Client: My target is a DUF4031 domain-containing protein, possibly a single domain of it: MAVYVDDMKWPFKGMVMCHMLADTTEELHAMAALLGMERRWVQYPGTPKEHYDIPMQRRVLAVEAGAIEVNWRFVVGLIRSRRDDAT

The starting design is a nanobody: QVKLEESGGGLVQAGRSLRLSCAASEHFSSILAMGWFRQAPGKERESVAVIRLGDGSTSYADSVKGRFTISRDNAKKTLYLQMNSLKPEDTAVYYCAALGKSLVRALSWGQGTQVTVSS

Backbone model:
Amino acid sequence: MAVYVDDMKWPFKGMVMCHMLADTTEELHAMAALLGMERRWVQYPGTPKEHYDIPMQRRVLAVEAGAIEVNWRFVVGLIRSRRDDAT
Amino acid sequence: QVKLEESGGGLVQAGRSLRLSCAASEHFSSILAMGWFRQAPGKERESVAVIRLGDGSTSYADSVKGRFTISRDNAKKTLYLQMNSLKPEDTAVYYCAALGKSLVRALSWGQGTQVTVSS
């Protein structure tokens, strides 16, 4: 089971943000909690788009812990694959 | 891969205290973060308390703030959860988790220890 961090970057409150997704919802929430994200910050819970917006400082920690760096095209493909598997 | 072994669970009356321990197979210098999670029957596993080992910062679930304290002993490679003022709602299997620095197997879980709080 894997965790992914993308290369989409945008400013937010003095930080630079990216997306974090995972193969399972359980793994996503556990990784997020260990990185210091609050559960209520999850985006699109219960859907194929479920992810966290994380700052670059936390992205560094995620990659050190084995998260796979991906581009936005990979993320789009992952979401599409989840919709197909769910049907 | 970090191996984790929980202990200290059991049956306890509401209002009393319990201390959970989690022994790690590696020195904390090779671990980025550790935490306690719990899962009650029919519920999703939820985070309880997390400590980031680089800077010592902690996070707690709202339901346990002021009652639970996460701490560590670097020499014993042991993580603790001091649980005070226990409530029946705290009844769950408690799991220790570690986020290692390894690129192969980052997230490790213990086997879990049952905590049961009777009213």

How does it sit?

Consultant: Mostly against target helices. Numbering each chain sequentially, binder Ala33, Phe37, Val50, Leu99 and Trp109 cover a hydrophobic patch formed by target Ala30, Met31, Ala33 and Leu34. Binder Leu32, Leu99 and Ala106 meet target Ala65. Framework Glu44 and Arg45 form salt bridges with target Arg39 and Glu26, while binder Arg52 lies near the like-charged target Arg58. All structures and binding outcomes here are computed, not measured.

Client: Is binding enhanced by L32I with L103N?

Consultant: Yes, the predicted gain is large. In CDR1, Ile32 keeps leucine's contacts with target Glu64 and Ala65 and adds Leu61, a suitable hydrophobic partner. In CDR3, Leu103 grazes target Val63 and Gly66, Asn103 only Gly66. Binder Ser102 also gains backbone hydrogen bonds with target Glu64 and Gly66. Either change could be responsible, and both enter the baseline, the best design so far.

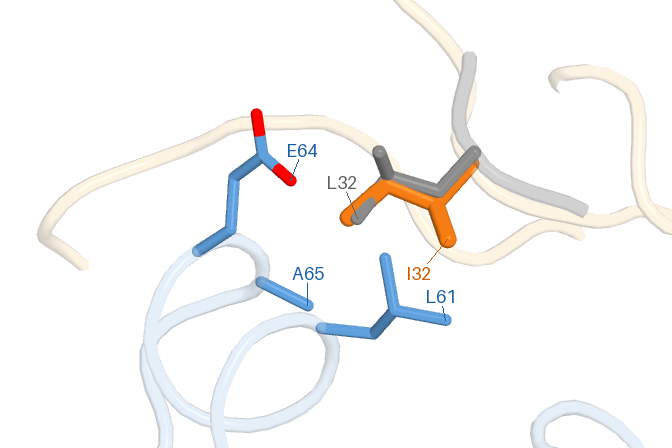
L32I beside target Leu61, Glu64 and Ala65, with the old side chain gray, the new orange and target residues blue. These views use one predicted model apiece and draw its polar contacts as dashes; the text counts only contacts that most of the models share.

Client: What is the expected effect of G100A with R105M?

Consultant: It is expected to enhance binding, so both are kept. CDR3 position 100 brushes target Glu64 and Ala65 either way. Arg105 has a salt bridge with target Glu27 and a hydrogen bond to the Met1 backbone; Met105 trades these for packing against target Val3 and Met31. Covering those nonpolar groups may outweigh the loss, though Ala100 could also help by stiffening the loop.

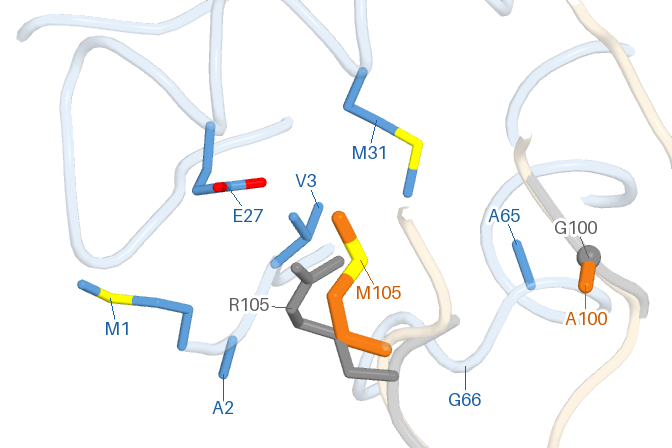
R105M and G100A with target Met1, Val3, Glu27, Met31 and Ala65.

Client: Would A33P with G35E hold the target more firmly?

Consultant: No, far less firmly, the prediction says, with no reliable pose. In the baseline, CDR1 Ala33 rests on target Leu34 and Gly35 just reaches it. Proline restricts the backbone and glutamate brings charge toward a hydrophobic patch, so either might be disruptive.

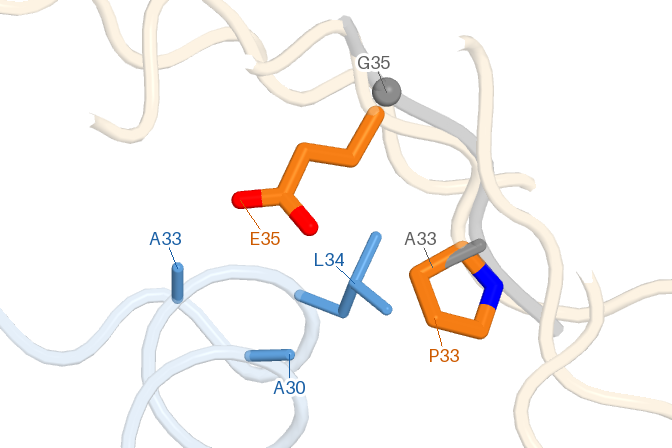
A33P and G35E laid onto the baseline pose, near target Ala30, Ala33 and Leu34.

Client: Tell me if S59T with S102D compromises binding.

Consultant: Yes, predicted binding is badly compromised. CDR2 Ser59 only skims target Gly66's counterpart on the other side of the patch, Gly36, while Ser102 bonds to the backbone of target Glu64 and Gly66. Neither replacement keeps a stable contact, and binder Met105 leaves target Val3 and Met31. Aspartate may be repelled by Glu64, displacing CDR3.

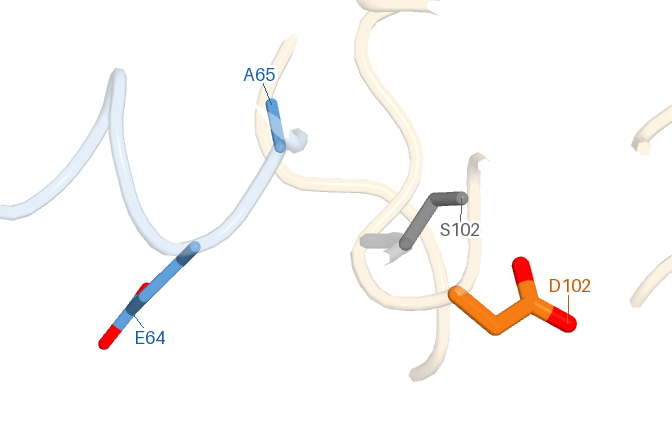
S102D near target Glu64 and Ala65.

Client: Does I32V with A106V bind more tightly or more loosely than the baseline?

Consultant: Much more loosely, as modelled. Val32, one carbon shorter, retains target Ala65 but loses Leu61 and Glu64. In CDR3, baseline Ala106 makes a backbone hydrogen bond with target Ala65, whereas Val106 has no consistent contact. Perhaps one side chain is too short and the other too bulky.

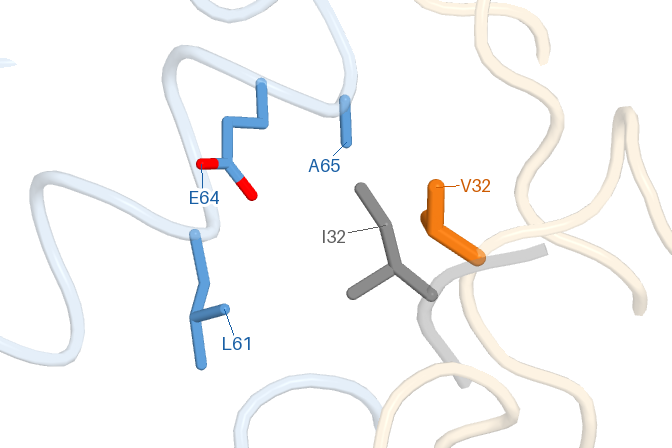
I32V beside target Leu61, Glu64 and Ala65.

Client: Is binding enhanced by I32L with M105R?

Consultant: No, it is predicted to be greatly diminished, and the baseline stands. Leu32 loses target Leu61, and Arg105 gives up methionine's packing on target Val3 and Met31 without recovering its earlier polar contacts. Binder Ala106 now touches target Ala65 without the hydrogen bond. Restoring old residues need not restore old interactions.

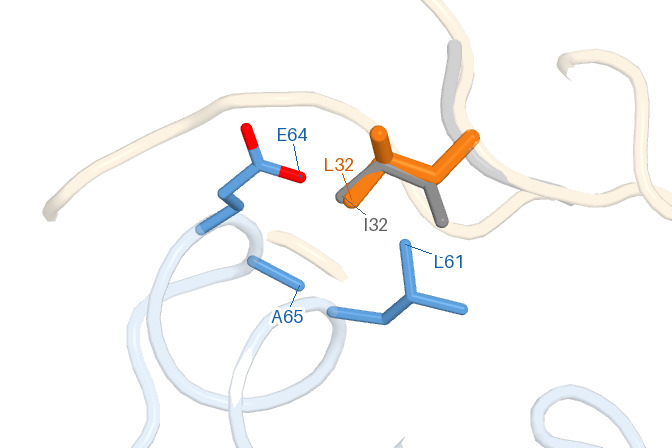
I32L beside target Leu61, Glu64 and Ala65.

Client: What should I expect from S102T with A106L?

Consultant: It is expected to diminish binding. Thr102 loses serine's backbone bonds with target Glu64 and Gly66. Leu106 exchanges the bond to target Ala65 for packing on Ala2, Val3 and Gly66, while binder Met105 loses Val3 and Met31. The added bulk seems to rearrange CDR3, at a cost the new packing does not repay.

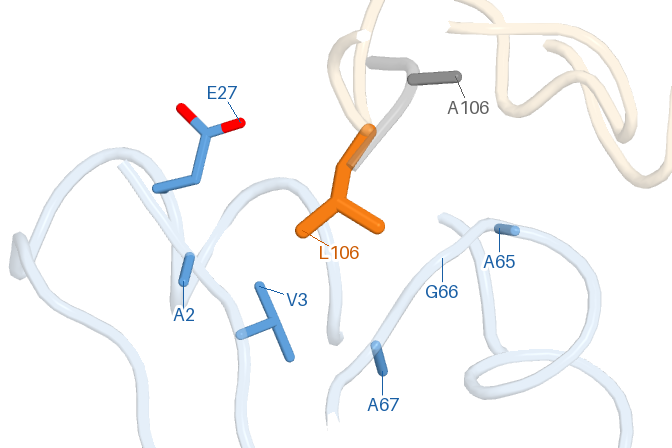
A106L among target Ala2, Val3, Glu27, Ala65 and Gly66.

Client: Would G35S with L99F give a firmer hold?

Consultant: No, a far weaker one is predicted, and no dependable pose emerges. Baseline Leu99, in CDR3, bridges target Met31, Leu34 and Ala65, and Gly35 lies at the edge of Leu34. An aromatic ring or an added serine side chain could crowd this central area.

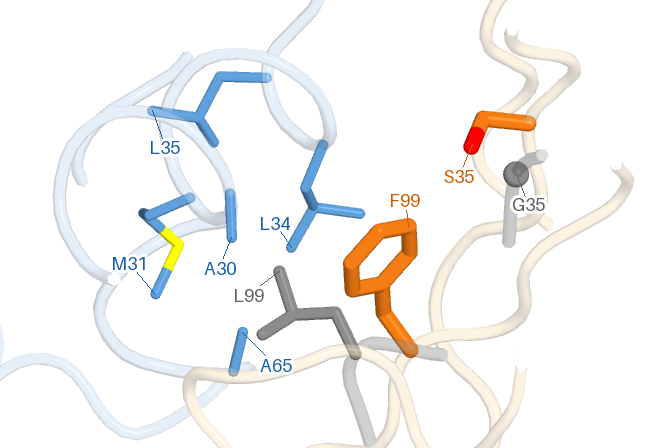
L99F and G35S near target Ala30, Met31, Leu34, Leu35 and Ala65.

Client: Does G35W with L99V compromise binding?

Consultant: Yes, severely in the prediction, again without a trustworthy pose. Valine may be too short to span target Met31, Leu34 and Ala65 as leucine does, and tryptophan may not fit beside Leu34. Because binder position 35 changes in both trials involving Leu99, neither shows that leucine is indispensable.

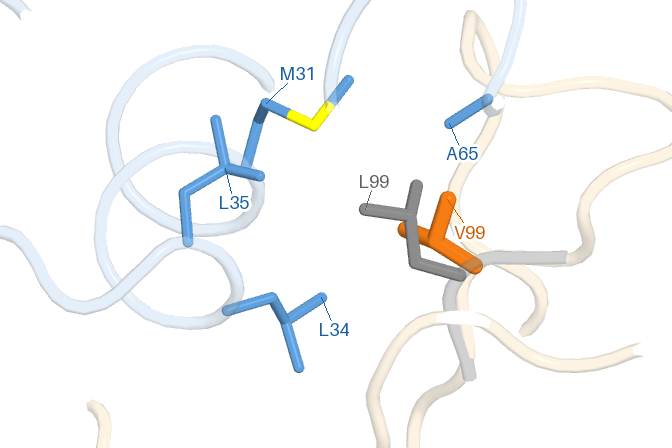
L99V laid onto the baseline pose, near target Met31, Leu34, Leu35 and Ala65.

Client: Is I32Q with A106P tighter or looser?

Consultant: Far looser by prediction, with no settled placement. Glutamine puts a polar group where Ile32 meets target Leu61, Glu64 and Ala65. Proline lacks an amide hydrogen and constrains the backbone, which could prevent the bond Ala106 makes with target Ala65.

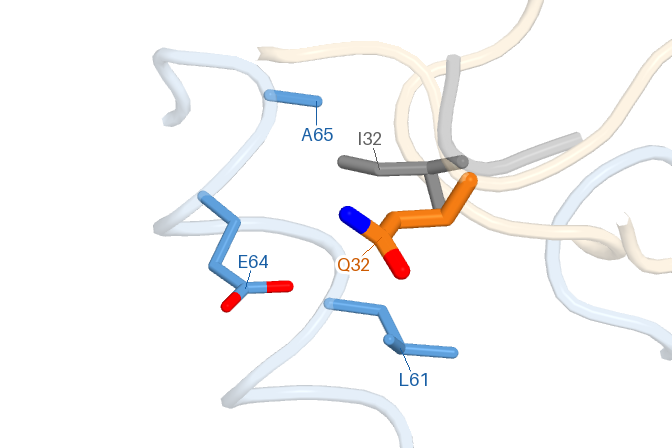
I32Q laid onto the baseline pose, beside target Leu61, Glu64 and Ala65.

Client: Is binding enhanced by K101G with S102W?

Consultant: No, computed binding is sharply diminished and the pose becomes uncertain. Baseline Lys101 only grazes target Glu64, but Ser102 holds CDR3 against the backbone of Glu64 and Gly66. Tryptophan may obstruct that close approach, and glycine may loosen the loop.

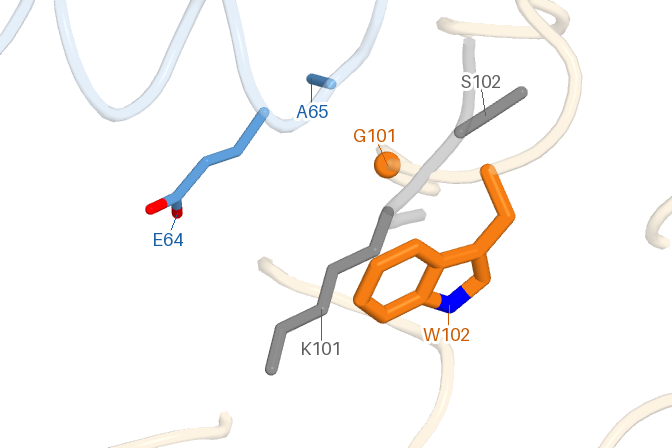
S102W and K101G near target Glu64 and Ala65.

Client: What is the expected effect of A100F with S102A?

Consultant: It is expected to diminish binding. Yet Ala102 keeps both backbone bonds with target Glu64 and Gly66, so they do not require serine's hydroxyl. Phe100, like alanine, only brushes target Glu64 and Ala65. The contacts leave this decline unexplained.

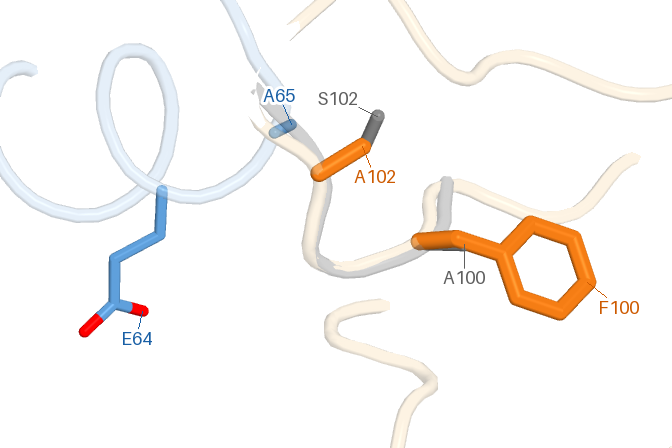
S102A and A100F near target Glu64 and Ala65.

Client: Would V50L with N103I hold on more firmly?

Consultant: No, much less firmly, as modelled. CDR2 Val50 rests on target Leu34, whereas the longer Leu50 meets target Ala33 instead. Position 103 remains in faint contact with target Gly66. Losing the fit against Leu34 is a plausible cause, although Ile103 might also affect the loop.

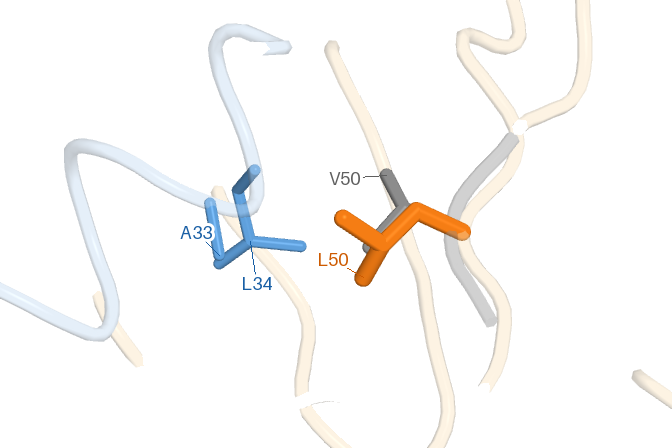
V50L beside target Ala33 and Leu34.

Client: Tell me if I32L with L107I compromises binding.

Consultant: No, predicted binding is about the same, so the baseline stays. Leu32 again loses target Leu61, and binder Ala106 loses its bond to target Ala65. However, CDR3 Ile107 packs against target Ala30, Met31 and Leu34, where Leu107 merely skims Glu27, Ala30 and Leu34. That extra hydrophobic coverage may offset the losses.

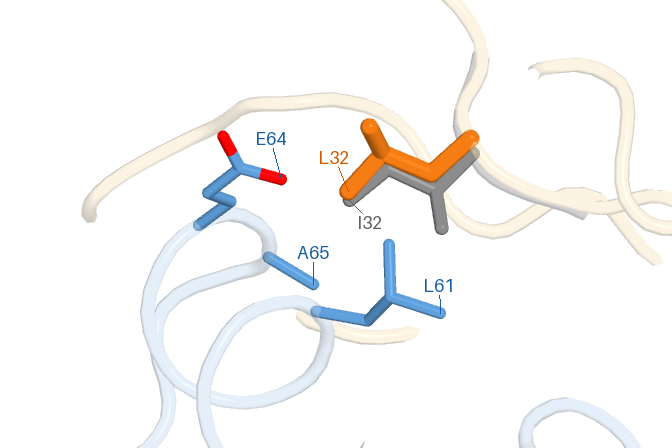
I32L beside target Leu61, Glu64 and Ala65.

Client: Does A33V with V50A bind more tightly or more loosely?

Consultant: Far more loosely, the model predicts. Both positions still touch target Leu34, and binder Arg52 gains contact with target Leu61. But binder Leu99 loses Leu34, and Ala106 loses its bond to target Ala65. Moving bulk from one position to the other appears to shift how the nanobody sits.

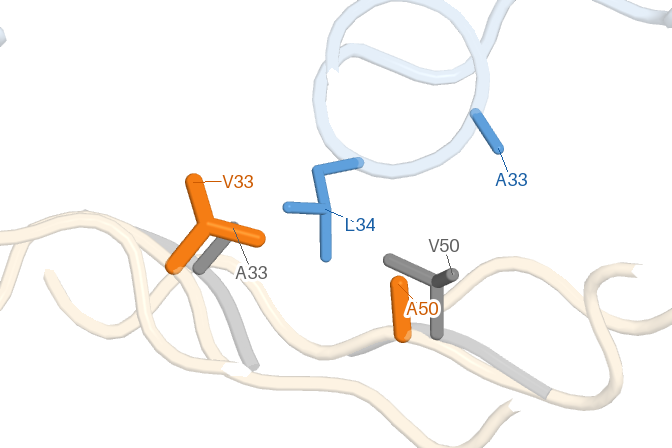
V50A and A33V beside target Ala33 and Leu34.

Client: Is binding enhanced by V104S with A106G?

Consultant: Yes, predicted binding is enhanced, and both join the baseline. CDR3 Ser104 lightly touches target Ala65 and Gly66, as valine does, and Gly106 preserves the backbone bond with Ala65. These unchanged contacts do not explain the gain. Glycine might ease the loop's geometry, or serine might suit a largely exposed position.

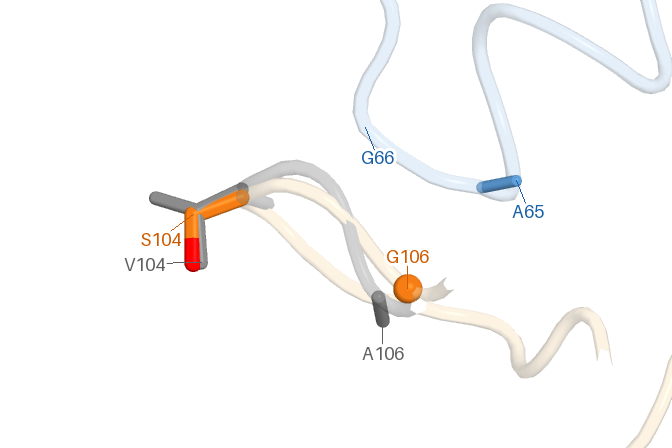
V104S and A106G near target Ala65 and Gly66.

Client: What should I expect from V50Y with S102M?

Consultant: It is expected to diminish binding greatly, with no credible pose. Tyrosine is much larger than the valine resting on target Leu34, and methionine adds bulk where Ser102 bonds to target Glu64 and Gly66. Either could crowd the interface.

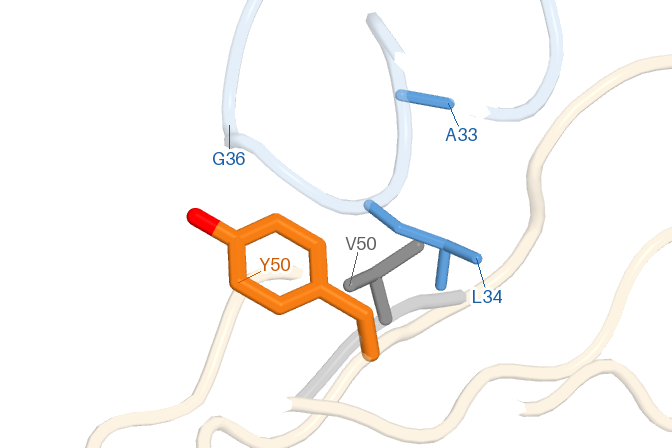
V50Y near target Ala33, Leu34 and Gly36.

Client: Which design is best overall?

Consultant: The one carrying L32I, G100A, L103N, V104S, R105M and A106G. It is predicted to bind far better than the start, with a confidently modelled interface: QVKLEESGGGLVQAGRSLRLSCAASEHFSSIIAMGWFRQAPGKERESVAVIRLGDGSTSYADSVKGRFTISRDNAKKTLYLQMNSLKPEDTAVYYCAALAKSNSMGLSWGQGTQVTVSS

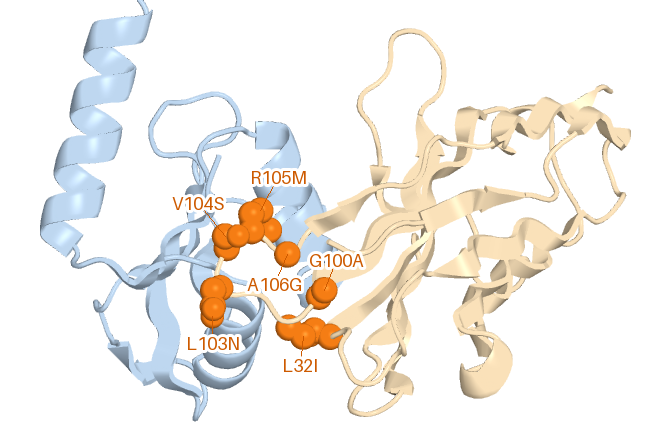
The final complex, with the target pale blue, the binder pale orange and side chains differing from the start as orange spheres.

Client: What does this target want from a binder?

Consultant: The predictions favor closely fitted hydrophobic coverage around target Leu34, from binder Ala33, Phe37, Val50 and Leu99, with Trp109 on target Ala30. They favor isoleucine at binder position 32, reaching target Leu61, and methionine at 105, covering target Val3 and Met31. Small residues at 102 and 106, here serine and glycine, suit the backbone hydrogen bonds with target Glu64, Ala65 and Gly66. Binder Glu44 and Arg45 retain their salt bridges with target Arg39 and Glu26, though neither is varied.

The predictions argue against enlarging Gly35, resizing Val50, putting bulk or negative charge at 102, going beyond alanine at 106, or placing proline at 33 or 106. Every trial pairs changes, so these preferences for individual positions remain inferences.